# Substitutions in a minibinder against a DUF3489 domain-containing protein

The binder covers a helix on the target, the loop leading into it, and part of the neighboring strands. Glycine and alanine make the middle of this surface shallow, while larger polar, aromatic and positively charged side chains surround it. The target is a DUF3489 domain-containing protein from Alphaproteobacteria, and the sequence may represent just one domain. All structures and binding outcomes here are computed, and none comes from an assay.

Target sequence: MTNKTTNPPTKLDTLEKLLKRKNGASIAEMMKATGWQQHSVRGAVAGALKKRGYAITSDNTDGVRRYRIEASQ

Starting minibinder, 91 residues: MSDRERRELLMRILKRLVKEFVEMVIAGSKDRRKKRELIDKIEATARELQGMNLSNDEEEFVNSSFDLVEVFRKGQKFSSMFLNYLLDVAN

Structure prediction before any mutation:
Amino acid sequence: MTNKTTNPPTKLDTLEKLLKRKNGASIAEMMKATGWQQHSVRGAVAGALKKRGYAITSDNTDGVRRYRIEASQ
Amino acid sequence: MSDRERRELLMRILKRLVKEFVEMVIAGSKDRRKKRELIDKIEATARELQGMNLSNDEEEFVNSSFDLVEVFRKGQKFSSMFLNYLLDVAN
Repeated sequence: MTNKTTNPPTKLDTLEKLLKRKNGASIAEMMKATGWQQHSVRGAVAGALKKRGYAITSDNTDGVRRYRIEASQ
Repeated sequence: MSDRERRELLMRILKRLVKEFVEMVIAGSKDRRKKRELIDKIEATARELQGMNLSNDEEEFVNSSFDLVEVFRKGQKFSSMFLNYLLDVAN
């Protein structure tokens, strides 16, 4: 459970914005944007954002896995 | 045993080990010896899977298992979001 307030955007909100970009984001990019460690980013993307109902996909291009939130159908 | 059956077995084993470890952490267990034993088995199982043709979800869980090992061995604090994700997949 995250200890969230209703005030400024959370780090989850930051990740959501990165993942909604056309090219999405790698783990390293998400770590840089949030200041989180790798395991925290994995929990946010694979767990918390997925529980928000987003369709998150990934692919591995040139050895770098990029995650993205798919546009709704 | 086919390669697919071996992969599926190893994934079940990895999930069971990860679940047990994470449950110990959430319960506040102070049995570091048992946690270390589980971590060693998690690493060994994840390494065996790493050489196989994994789906995206399987690869994410294997990589997450290595992150679990690293965080424990470095004595770092686990993110609650990370532990919850691991339990969700392992159940």

Binder helix 3 supplies mostly polar contacts. Its N56 and E59 engage target R65, E60 hydrogen-bonds to target Y67, D67 engages target Q38 and R42, and V71 rests against target H39. In the following loop, Q76 and S79 hydrogen-bond to target Q37 and H39, respectively. On helix 4, M81, F82 and Y85 cover the shallow patch, and D88 forms a salt bridge with target K51.

Each mutant is built on the running best, initially the starting design. Residues belong to the binder unless marked as the target's.

## F78I + Y85L

F78I + Y85L is expected to weaken binding. Loop position 78 only grazes target H39 with either side chain. On helix 4, Y85 lies over target A46 and G47, whereas leucine meets target R42, G43 and A46. E60 also trades its hydrogen bond with target Y67 for one with target S58. A broad ring may cover this flat surface better, but the two substitutions are not separated.

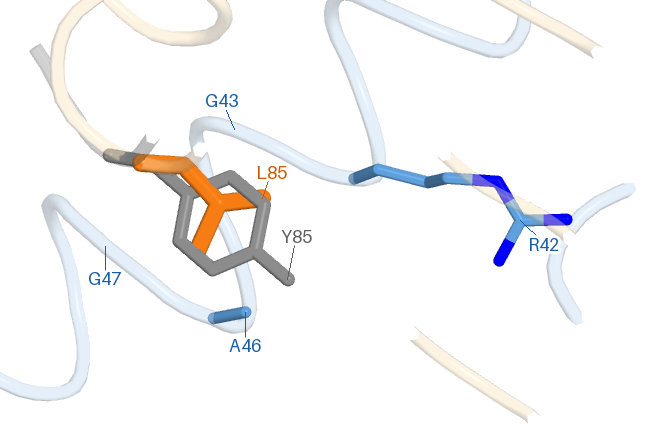
Y85L beside target R42, G43, A46 and G47, with the old side chain gray, the new one orange and target residues blue. These views use one predicted model apiece and draw its polar contacts as dashes; the text follows the consensus of the predictions, so the two can differ.

## N63W + Q76V + S79L

When N63W + Q76V + S79L is modeled, the complex is greatly destabilized, and no reliable binding arrangement emerges. Valine cannot reproduce a glutamine side-chain hydrogen bond to target Q37. Leucine may crowd the spot where S79 sits against target S40, and tryptophan adds bulk on helix 3 near target R42. Any of these could contribute.

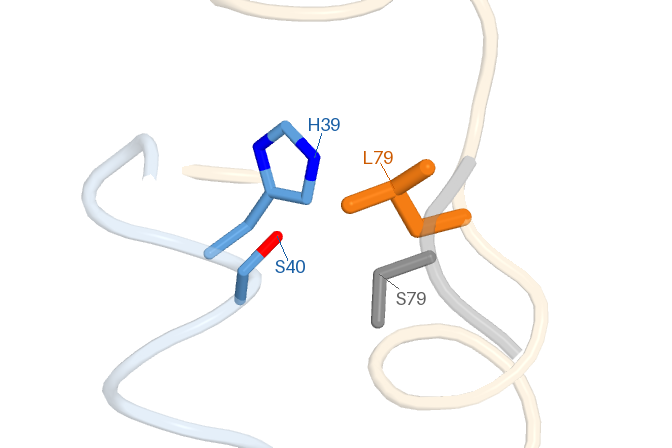
S79L with target H39 and S40.

## E59D + D67H + S79D

Given E59D + D67H + S79D, predicted binding is sharply diminished. The binder's placement is uncertain, so only the old contacts offer clues. E59D shortens the acid that reaches target R65, D67H removes the charge paired with target R42, and S79D puts a charge close to target H39 and S40.

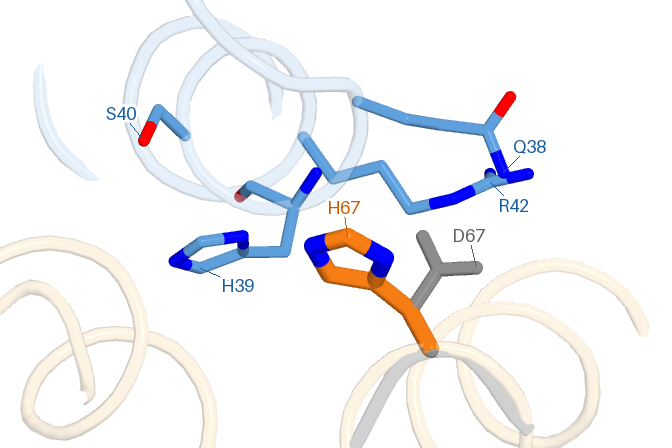
D67H overlaid on the earlier design's pose, with target Q38, H39, S40 and R42.

## F78Q + S79Q + F82N

With F78Q + S79Q + F82N present, the binder's hold is predicted to loosen greatly, leaving no dependable pose. F82 normally covers target H39, R42 and G43, and a small polar asparagine probably cannot replace that ring. This mutant also shares the loss of S79 with the previous two, which suggests a need for serine there without isolating it.

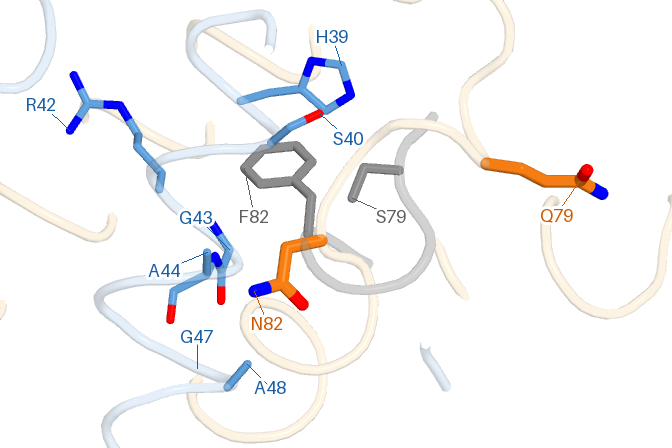
F82N and S79Q overlaid on the earlier design's pose, with target residues including H39, S40, R42 and G43.

## F66L + M81F

In silico, the F66L + M81F mutant's affinity declines relative to the running best. Position 66 on helix 3 makes no lasting target contact. F81 keeps methionine's contacts with target W36, G43 and A44 and adds target A48, but F82 loses target R42 and Y85 loses target G47. The rigid ring may disturb how helix 4 sits, although F66L could also contribute.

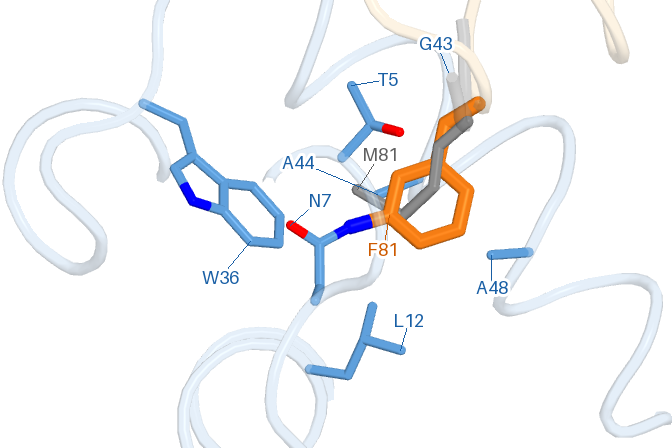
M81F with target L12, W36, G43, A44 and A48.

## S64G

For the S64G mutant, predicted affinity improves, and it becomes the running best. This helix 3 position only brushes target R42 before and after. The changes appear elsewhere: D67 gains packing against target H39, and Y85 replaces F82 against target R42. Glycine usually costs helix stability, but removing the side chain here may let nearby residues settle against the target.

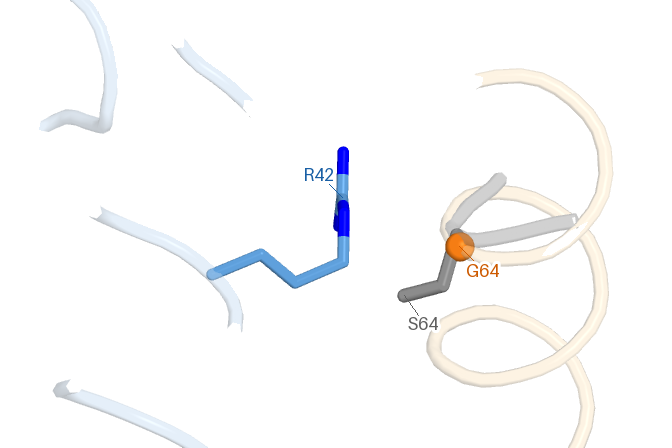
S64G with target R42.

## M81N + D88E

M81N + D88E is expected to weaken binding severely. In the running best, M81 touches target W36, G43, A44 and A48, while asparagine reaches only target G43. E88 preserves the salt bridge to target K51, so lost nonpolar packing at 81 is the likelier cause.

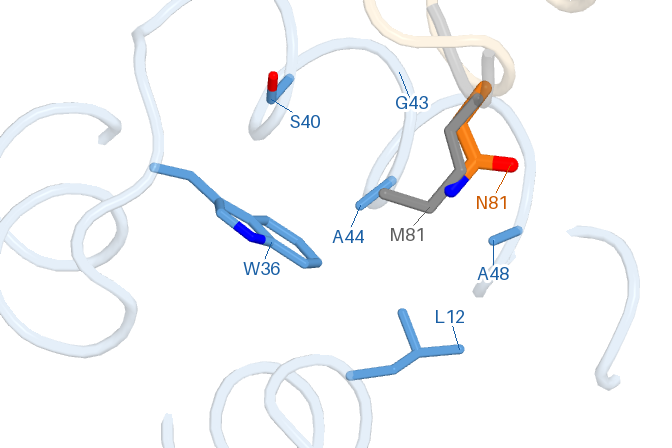
M81N with target W36, G43, A44 and A48.

## N63Y + M81L

When N63Y + M81L is modeled, the complex is strongly destabilized. Y63 gains packing against target R42, but L81 retains only target W36. Leucine is hydrophobic too, yet its shorter, branched shape seems unable to span the patch as methionine does. A cost from the tyrosine cannot be excluded.

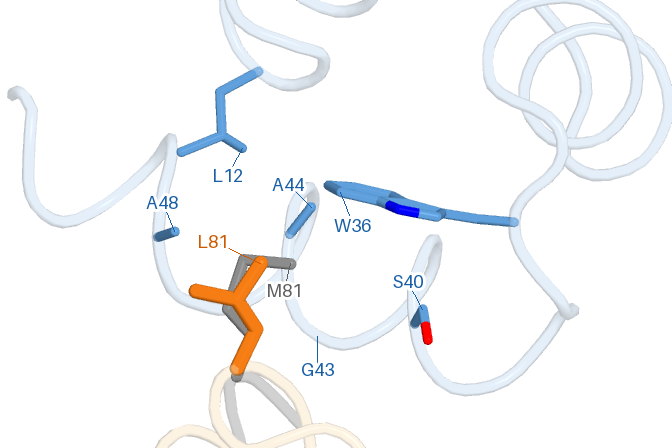
M81L with target W36, G43, A44 and A48.

## K77P

Given K77P, predicted binding is essentially unaltered. Lysine and proline both skim target H39, and E60 picks up a contact with target A46 without evident benefit. The loop appears to tolerate proline here, but the substitution is not carried forward.

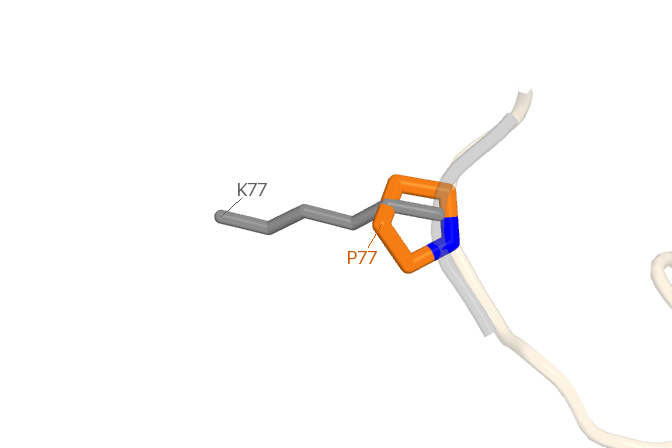
K77P, with no target residue close enough to be drawn.

## M81F

With M81F alone, the binder's hold is predicted to loosen. Phenylalanine keeps target W36, G43, A44 and A48 and also reaches target L12, so lost contacts do not explain the decline. Methionine's flexibility may give a better fit than a ring that touches more of the surface.

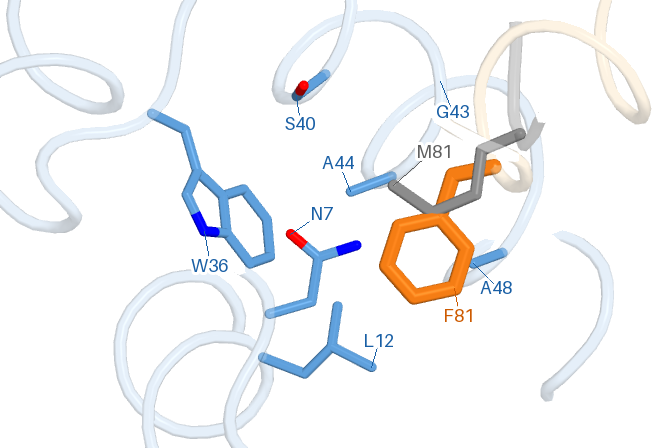
M81F with target L12, W36, G43, A44 and A48.

## V71Y + M81A

In silico, the V71Y + M81A mutant's affinity falls far below that of the running best, and the binder cannot be placed reliably. Alanine removes most of the side chain that spans target W36 and the shallow patch. Tyrosine may also be too large for valine's place against target H39.

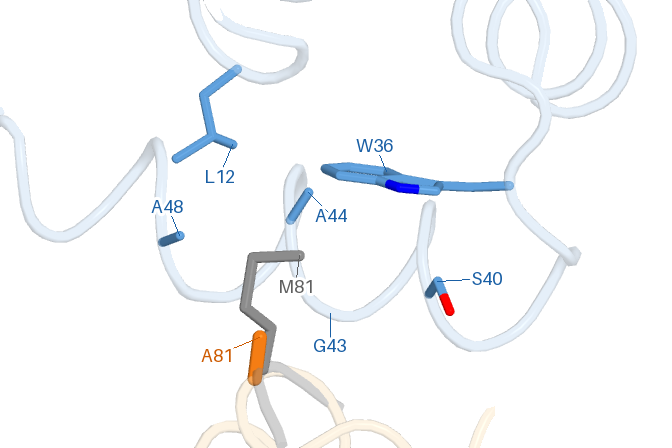
M81A overlaid on the earlier design's pose, with target W36, G43, A44 and A48.

## N63L + Q76E

For the N63L + Q76E mutant, computed affinity holds steady, and the pair is not kept. L63 remains at the fringe of target R42. Glutamate, similar in shape to glutamine, preserves the hydrogen bond from position 76 to target Q37, which may explain why the added charge is tolerated.

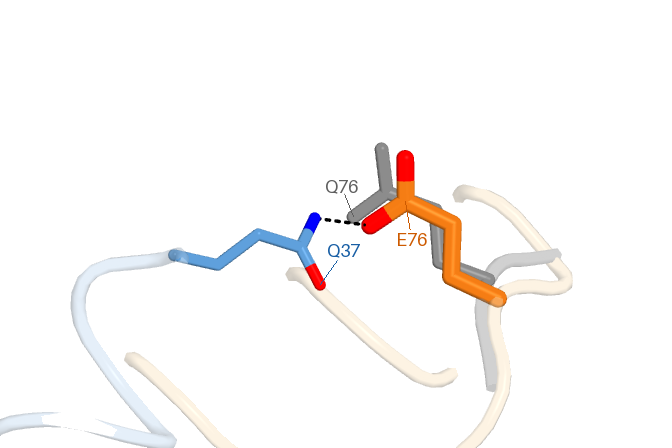
Q76E with target Q37.

## G64S + Q76G

G64S + Q76G is expected to weaken binding. Serine returns near target R42, and Y85 loses its packing against that arginine. G76 also gives up the hydrogen bond to target Q37. Undoing S64G could account for the decline, so the value of that bond remains uncertain.

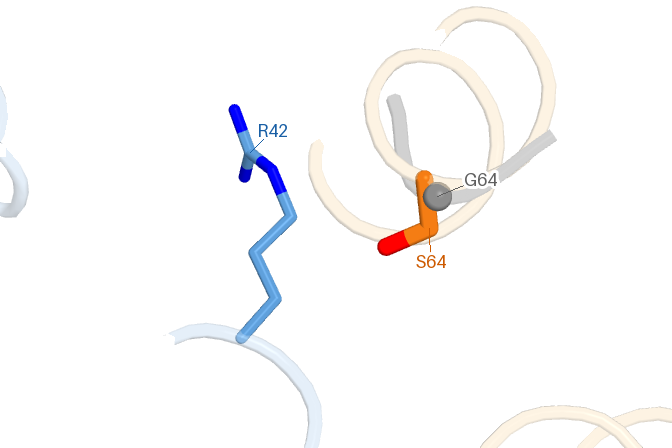
G64S with target R42.

## K35M + N63L

When K35M + N63L is modeled, the complex is stabilized, and both substitutions join S64G in the running best. Position 35 on helix 2 has no persistent target contact, and L63 still only grazes target R42. Elsewhere, D57 gains a salt bridge to target K50 and F82 gains packing against target G43, while Y85 loses target R42. The effect looks indirect. N63L brings no gain alongside Q76E, which hints at a role for K35M, but neither is tested alone.

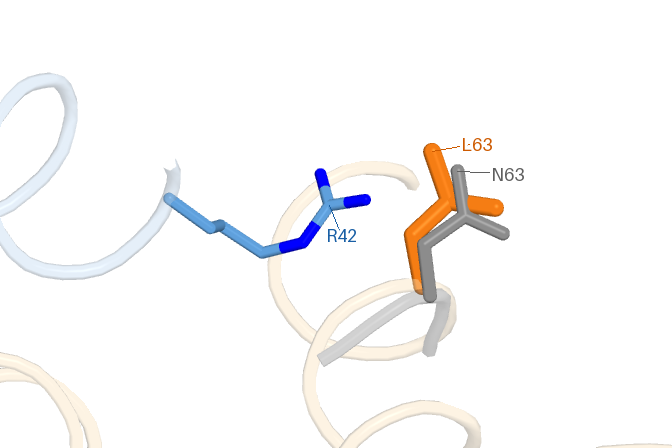
N63L with target R42.

## M81R

Given M81R, predicted binding is drastically diminished, with no well-defined complex. Arginine is long and flexible like methionine, but it would bring a charge onto target W36, G43, A44 and A48. This nonpolar patch probably cannot repay the cost of stripping water from that charge.

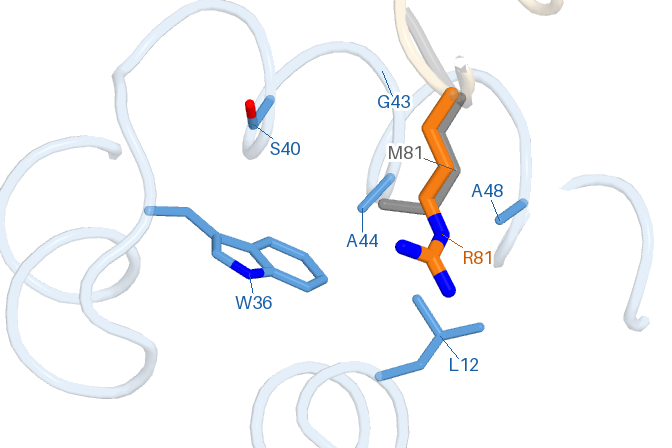
M81R with target W36, G43, A44 and A48.

## V22A + M52L + G64S

With V22A + M52L + G64S present, the binder's hold is predicted to loosen. Neither position 22 on helix 1 nor loop position 52 contacts the target consistently, and S64 only brushes target R42. The contacts offer no explanation, though the result fits the earlier preference for glycine at 64.

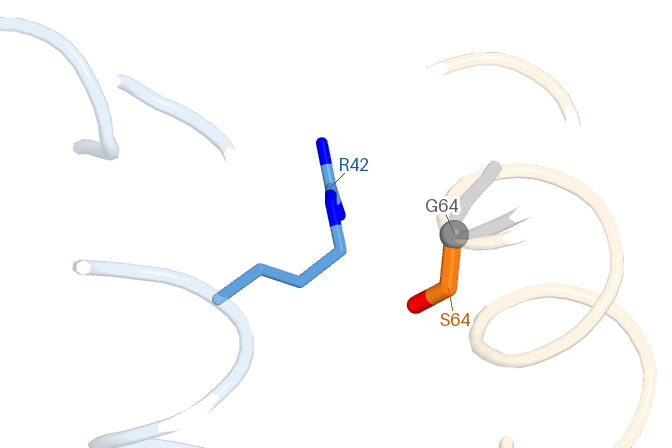
G64S with target R42.

## D40E + G64S

In silico, the D40E + G64S mutant's affinity declines relative to the running best. D40E lengthens an acid on helix 2 that makes no lasting target contact, and position 64 stays marginal to target R42. Every mutant restoring S64 fares worse, making it the likelier cause.

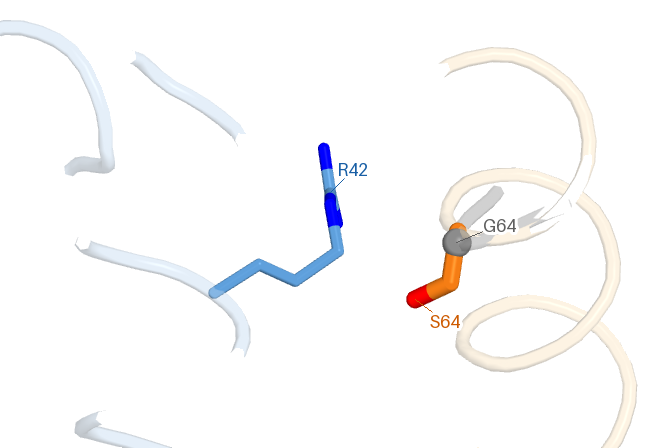
G64S with target R42.

## L9M + S65G + S80P

For the L9M + S65G + S80P mutant, predicted affinity improves, and all three substitutions are carried forward. They lie on helices 1, 3 and 4, respectively, and none contacts the target steadily before or after. L63, however, now packs against target R42. Proline may steady the start of helix 4 beside M81, and glycine may let helix 3 adjust, but no single substitution can be credited.

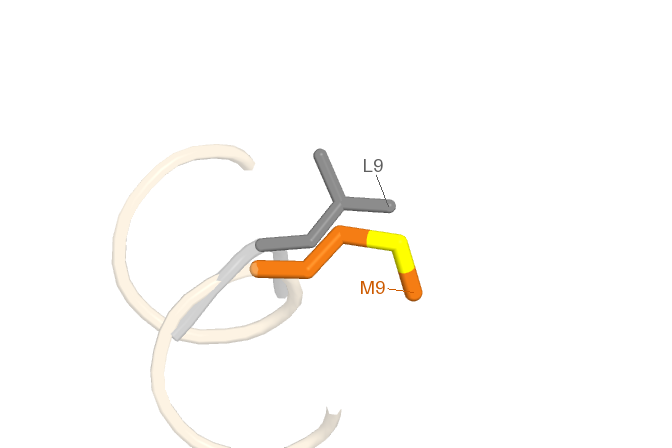
L9M, with no target residue close enough to be drawn.

## K77R + F82L

K77R + F82L is expected to weaken binding greatly. Loop position 77 loses only a glancing contact with target Q37. L82 keeps target H39 but no longer covers target G43. Glycine leaves the target's backbone exposed to a flat ring, so losing phenylalanine is the more plausible cause.

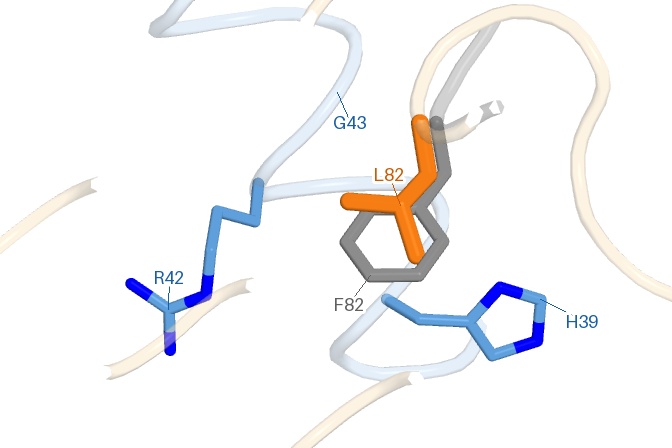
F82L with target H39, R42 and G43.

## The resulting design

The overall best carries L9M + K35M + N63L + S64G + S65G + S80P. Its predicted binding is far better than the starting design's, and its interface is modeled with confidence.

Final sequence: MSDRERREMLMRILKRLVKEFVEMVIAGSKDRRKMRELIDKIEATARELQGMNLSNDEEEFVLGGFDLVEVFRKGQKFSPMFLNYLLDVAN

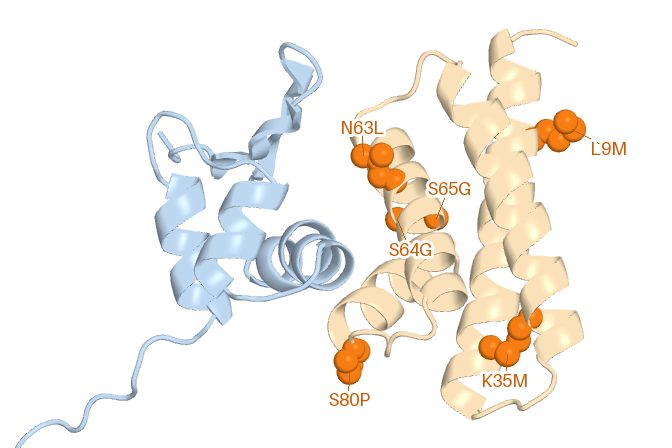
The whole final complex, with the target pale blue, the binder pale orange and side chains that differ from the start as orange spheres.

## What this target wants from a binder

The predictions favor nonpolar side chains that fit the target's shallow helical face. Methionine at 81, against target W36 and A44, has the clearest support, since phenylalanine and arginine each fare worse as single substitutions. Aromatic rings also appear favored at 82, over target H39 and G43, and at 85, over target A46 and G47, though that evidence comes from combined substitutions.

Around this center, the favored design pairs acids with the target's positive charges: D57 with target K50, E59 with target R65, E60 and D67 with target R42, and D88 with target K51. L63 lies against target R42, and V71 against target H39. A small serine at 79 fits beside target H39 and S40, while either glutamine or glutamate at 76 can hydrogen-bond to target Q37.

The predicted gains come from positions with little or no initial target contact, most clearly glycine at 64. The predictions argue against restoring serine there and against short, branched, aromatic or charged replacements for M81. More tentatively, they disfavor enlarging S79, removing the acid at 67, or giving up the rings at 82 and 85.